# Swapping residues in a nanobody against a Nocardia recombinase family protein

The target is a recombinase family protein from Nocardia: MRYKPAALGYLRCDVSGISQLWDETQVRRLAERFGYDFCGMVVFDPKSGRPPLARLKAQATRLDAEAVIVPSPDHFEGGQIPGSLVKQLDVITVHPEETYARRSMPPLRDLPPVPADGT

The starting nanobody, numbered sequentially along its chain: QVQLQESGGGLVQPGSSLRLSCAASGFDFSLRSMHWVRQAPGKGPEWVSIIRGSGKNTNYATSVKGRFSISRDNPSKTLYLQMNSLRPEDSAVYYCARFALALSGGHYRPAFAYRGQGTQVTVSS

This is the structural model for those sequences.
């Protein structure tokens, strides 16, 4: 088990299209840069007929993930970050780079740095 | 607003045990990983342990593995650190912390953006 908080990636395959591998790479790289343990991608296919967020939320609960990283807001219906998702997870977009966190009002203080990988 | 308050530190002899507590409020505790971090005089901060939201996923720094045990009680929003077989090198101020992304210079950066005021642990003969 890693010492970092867990994050998942999410994308719609019909939005990424031919760029899907690039989008997955950028999502993983952002997770690593932001200090998350990247636990995998949830790739949604709208042709499945399933609710678009159900699998994502279930996987987040199973893996104790506290963030989801997406290539852009266009991967959500209407290009909008779902309010119901932000109730459970921090949502982070790669392009533009934005963070949508519930109750994210930090009084920043000098804090100990997160150690490098390992101890 | 996010608040974290540590307690349970003290002065003890080597080989003793202590249990630290951290009271949390102002966020959904069960949805967040929590950490213990310590800072000894004249040294940089040292990460000690993590526990993920469900309480089922934990990890430790190698310097404390096997001696320290992190736990949480989500209904009471309380984080714990059981410290056994204490050594003089464990002497430090101990902080509970929550990871967050901090906006600095127009960029988000990883930080332990929330921590309490700390509790002093001193292990001395």

All structures and binding effects here are computed, not measured, with each verdict resting on how a structure prediction model rates the interface.

## Candidate 1: R32N and L101S

Together, R32N and L101S are predicted to destabilize the complex. In the starting design, CDR1's R32 forms a salt bridge with target D90, and CDR3's L101 rests against target F34. Asparagine has no charge and serine offers little nonpolar surface, so either loss could matter, though the candidate cannot be placed reliably enough to tell.

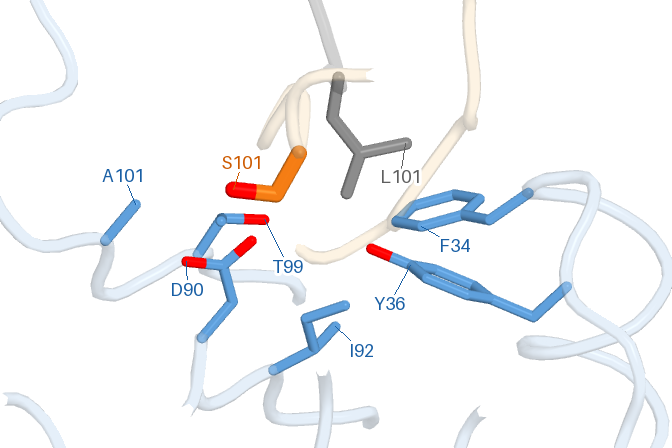
L101S overlaid on the earlier pose near target F34, Y36 and I92, with the old side chain gray, the new one orange and target residues blue. The close-ups each come from a single predicted structure, whose polar contacts are dashed; the description keeps to bonds found in a majority of the models.

## Candidate 2: S33I and G53E

With S33I and G53E, predicted affinity is lower than for the starting design. Binder S33 hydrogen-bonds to target E66 through backbone and side chain, while G53 grazes target D64. The new pose is uncertain, but isoleucine removes the hydroxyl, and glutamate would bring a negative charge beside an aspartate.

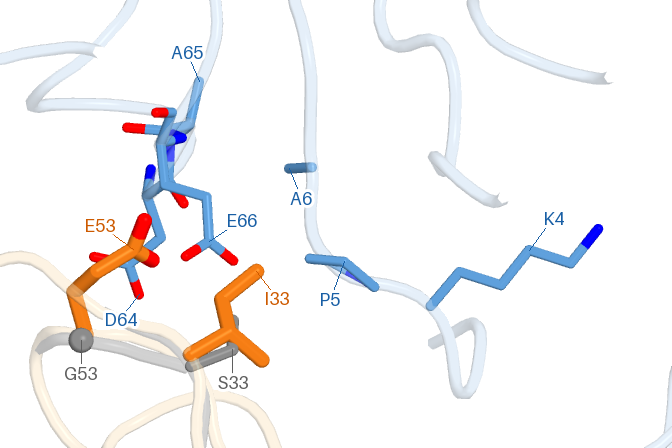
S33I and G53E superimposed on the earlier pose, with target P5, D64 and E66.

## Candidate 3: R32K and N59V

The pair R32K and N59V scores below the starting design. Lysine could in principle preserve the salt bridge to target D90, whereas valine puts a branched, nonpolar group where CDR2's N59 lies against target M1 and R2. With no dependable pose, neither swap can be singled out.

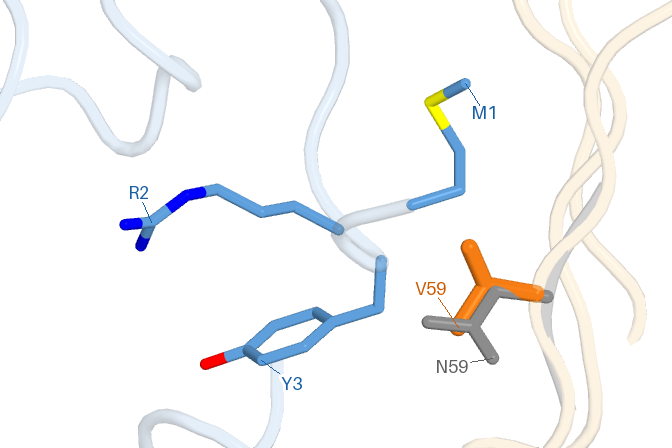
N59V laid onto the earlier pose beside target M1, R2 and Y3.

## Candidate 4: L31Y and N59V

Predicted binding is reduced when L31Y accompanies N59V. Binder L31 only brushes target E66, K87 and Q88, and where a larger tyrosine would settle is unresolved. The recurrence of N59V makes it a suspect, although it is never tested alone.

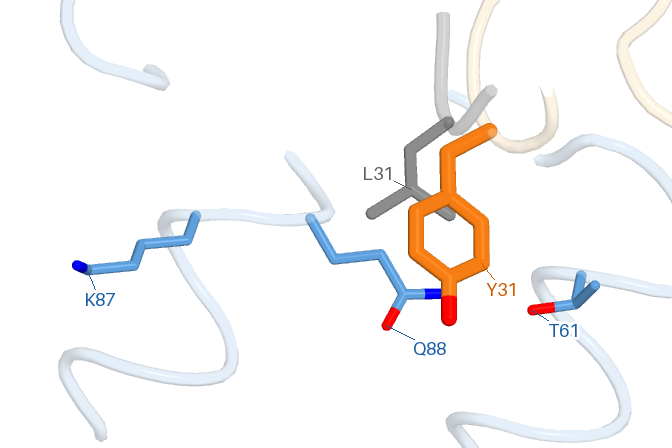
L31Y with target T61, K87 and Q88.

## Candidate 5: S33G, Y108R and P110Y

Combining S33G, Y108R and P110Y is expected to give a weaker binder than the start. In CDR3, Y108 lies against target F34 and T99, and P110 against target F34 and G35. No clear arrangement emerges for the candidate. Plausibly, the added charge and bulk disturb the packing around target F34, while glycine gives up the hydroxyl that bonds to target E66.

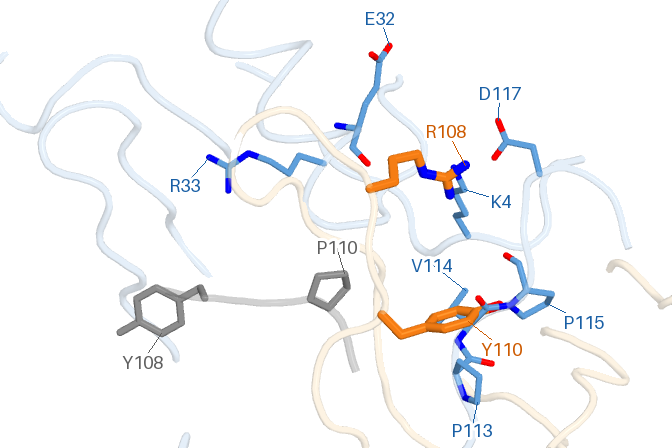
P110Y and Y108R overlaid on the earlier pose, with target E32, R33, V114 and P115.

## Candidate 6: S33M and Y108I

S33M with Y108I lowers predicted affinity, leaving the starting design as the running best. Methionine cannot reproduce serine's side-chain hydrogen bond to target E66, and isoleucine replaces the flat ring against target F34 and T99 with a branched shape. Both explanations are inferences, since the model does not settle on a binding mode.

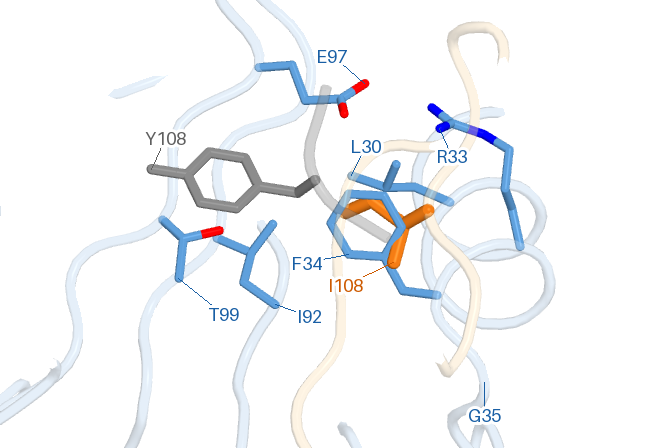
Y108I superimposed on the earlier pose near target F34, E97 and T99.

## Candidate 7: I50T, L101V and A113V

The swaps I50T, L101V and A113V are predicted to destabilize the complex. Binder I50 sits against target Y3 and K4, L101 meets target F34, and A113 skims target P106, P107 and L111. The new contacts cannot be read reliably, but shortening the side chains at 50 and 101 may loosen their packing.

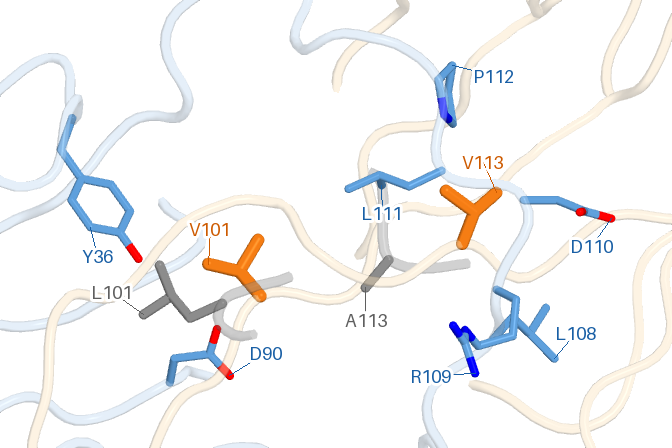
L101V and A113V with target Y36, D90, L108 and L111.

## Candidate 8: G53P, F99W and Y108F

With G53P, F99W and Y108F, predicted affinity is far higher than at the start. P53 now packs against target D64, which glycine hardly reached. The larger ring of W99 keeps the contacts with target P5 and Y36 and extends to G35. F108 retains target F34 and T99 and adds M105, so the tyrosine hydroxyl looks dispensable. Binder N57 also gains a hydrogen bond to target R2.

The likely benefit is fuller packing around existing contacts, though no single swap can take the credit. All three are carried forward in the new running best.

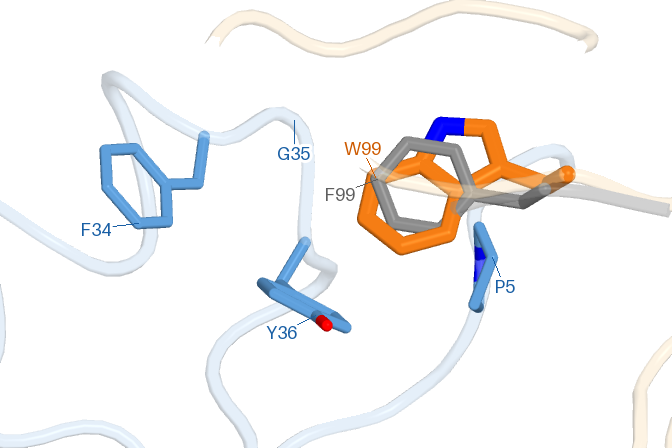
F99W beside target P5, F34, G35 and Y36.

## Candidate 9: S33G and F108R

S33G plus F108R scores far below the running best. There, binder S33 touches target P5 as well as bonding to E66, and F108 lies against target F34, T99 and M105. The candidate has no trustworthy pose. Glycine at 33 and arginine at 108 also appear together in candidate 5, so the lost hydroxyl and the added charge cannot be separated as causes.

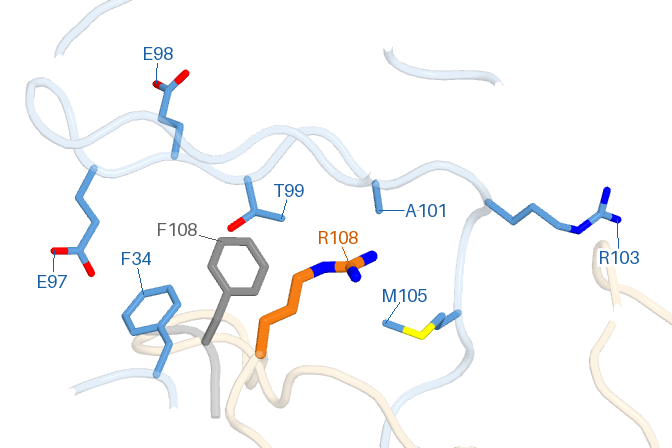
F108R with target F34, E97, T99 and M105.

## Candidate 10: H35W and L103R

H35W and L103R are predicted to stabilize the complex. Binder H35 scarcely reaches target Y3, whereas W35 hydrogen-bonds to that residue's backbone and packs against target K4 and P5. An indole suits this stretch, offering both an NH donor and a broad face.

In CDR3, L103 has no persistent contact, and R103 only skirts target E97, E98 and L108, though its charge may complement the glutamates. The contacts point toward W35 without isolating it. Elsewhere, binder L31, S33 and N57 lose their contacts with target Q88, P5 and R2, respectively. Both swaps join the running best.

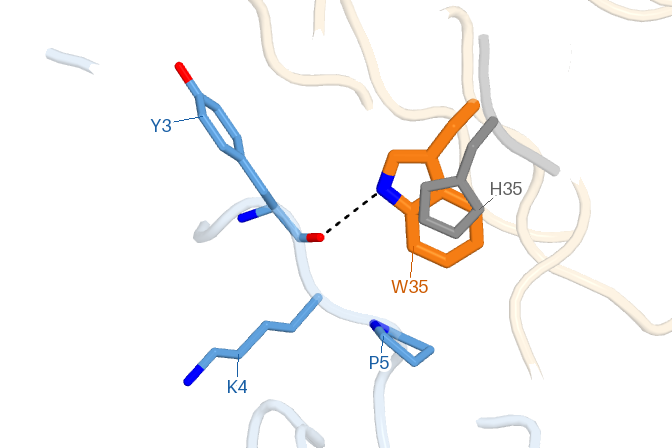
H35W alongside target Y3, K4 and P5.

## Candidate 11: R52N and L101V

A much weaker binder is expected from R52N with L101V. CDR2's R52 forms a salt bridge with target D37, hydrogen-bonds to the backbone of target K4, and lies against target A6 and D64. Asparagine has neither its reach nor its charge. Valine also shortens binder L101, which now meets target F34 and M105. Either loss could contribute, and the resulting geometry is uncertain.

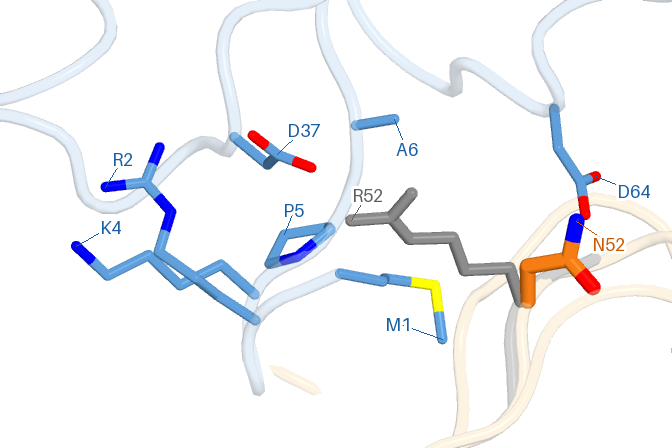
R52N laid onto the earlier pose, with target K4, A6, D37 and D64.

## Candidate 12: S54E, N59R and R103K

Predicted binding is sharply reduced by S54E, N59R and R103K. Binder S54 hydrogen-bonds to target D64 through backbone and side chain, while N59 and R103 make only glancing contacts in the running best. Placing a carboxylate next to that aspartate is the most obvious liability, but there is no reliable pose to confirm it.

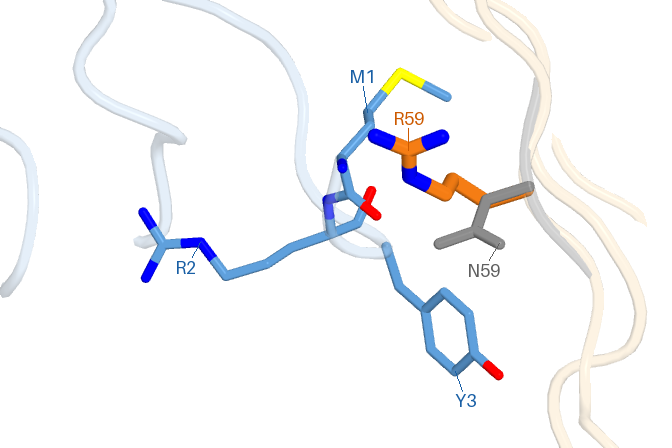
N59R overlaid on the earlier pose next to target M1, R2 and Y3.

## Candidate 13: D28N, R32K and F108L

D28N, R32K and F108L leave predicted binding essentially unchanged, and the running best stays. N28 gives up the salt bridge from D28 to target R102, while K32 preserves the one to target D90. Binder L108 keeps the ring's contacts with target F34, E97 and T99, adding packing against E98 and a backbone hydrogen bond to E97.

Elsewhere, binder L31 and L101 pick up target Q88 and I92, while W35 and W99 lose target K4 and Y36, respectively. Gains and losses may simply cancel.

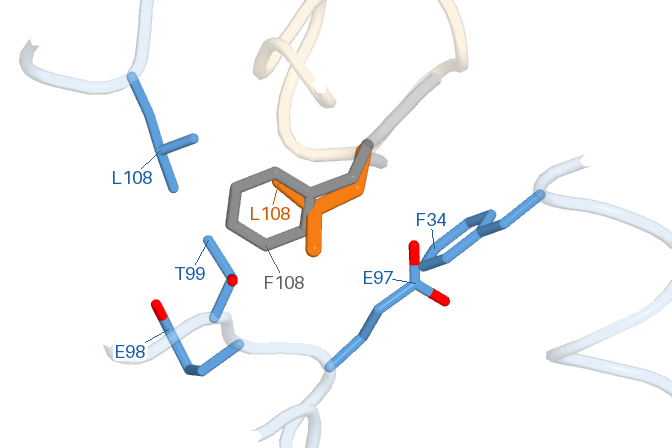
F108L with target F34, E97, E98 and T99.

## Candidate 14: S104D and F108Q

The candidate carrying S104D and F108Q scores about level with the running best and is not kept. Binder S104 only grazes target L108, and aspartate finds no lasting partner. Q108 still rests on target F34 and hydrogen-bonds to T99, while binder W99 gains contact with target V114, and R115 with target L111. An aromatic ring at binder position 108 therefore seems optional.

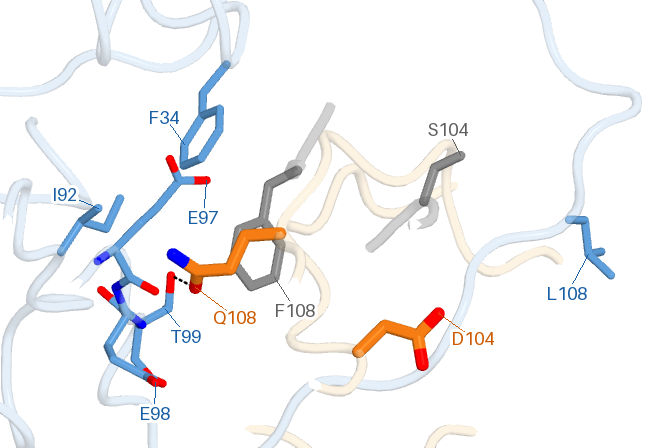
F108Q and S104D near target F34, E97, T99 and L108.

## Candidate 15: A100W and P110A

Predicted affinity is lower with A100W and P110A than for the running best. Binder A100 has no stable contact, and tryptophan there reaches target M105 and P106. However, A110 only brushes target F34 and G35, where proline sat firmly against F34, and binder W35 loses target K4. The added surface may not repay those losses, or the bulky ring may itself strain the loop.

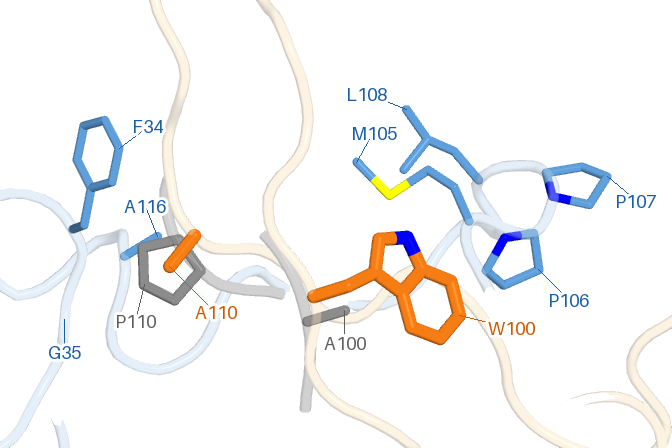
P110A and A100W with target F34, G35, M105 and P106.

## The final design and what the target wants

The best design overall is candidate 10, which carries H35W, G53P, F99W, L103R and Y108F and has far higher predicted affinity than the start, with a confidently modelled interface.

Its sequence is: QVQLQESGGGLVQPGSSLRLSCAASGFDFSLRSMWWVRQAPGKGPEWVSIIRPSGKNTNYATSVKGRFSISRDNPSKTLYLQMNSLRPEDSAVYYCARWALARSGGHFRPAFAYRGQGTQVTVSS

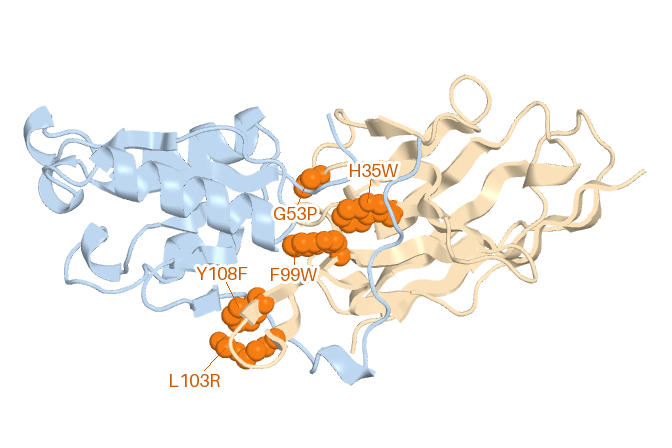
The whole final complex, with the target pale blue, the binder pale orange and side chains that differ from the start as orange spheres.

The predictions favor a binder that meets the target's acidic residues with positive charges and small hydrogen-bond donors. Binder R52 pairs with target D37, and R32 with target D90, where lysine can also form the bridge. Binder S33 bonds to target E66, while S54 and N57 bond to target D64, with P53 packed alongside. The salt bridge from binder D28 to target R102 appears less essential.

Around these polar contacts, the favored designs place large rings at binder positions 35 and 99, both against target P5, and keep nonpolar W47 and I50 against target Y3. Target F34 is covered by binder L101, F108 and P110. Of these, position 108 looks adaptable, accepting leucine or glutamine in combinations that leave predicted affinity about the same.

The predictions argue against replacing binder S33 or N59, shortening I50, R52 or L101, removing the proline at 110, or putting glutamate beside target D64. Each of these warnings comes from swaps made in combination, so it marks a likely liability whose individual cost is unknown.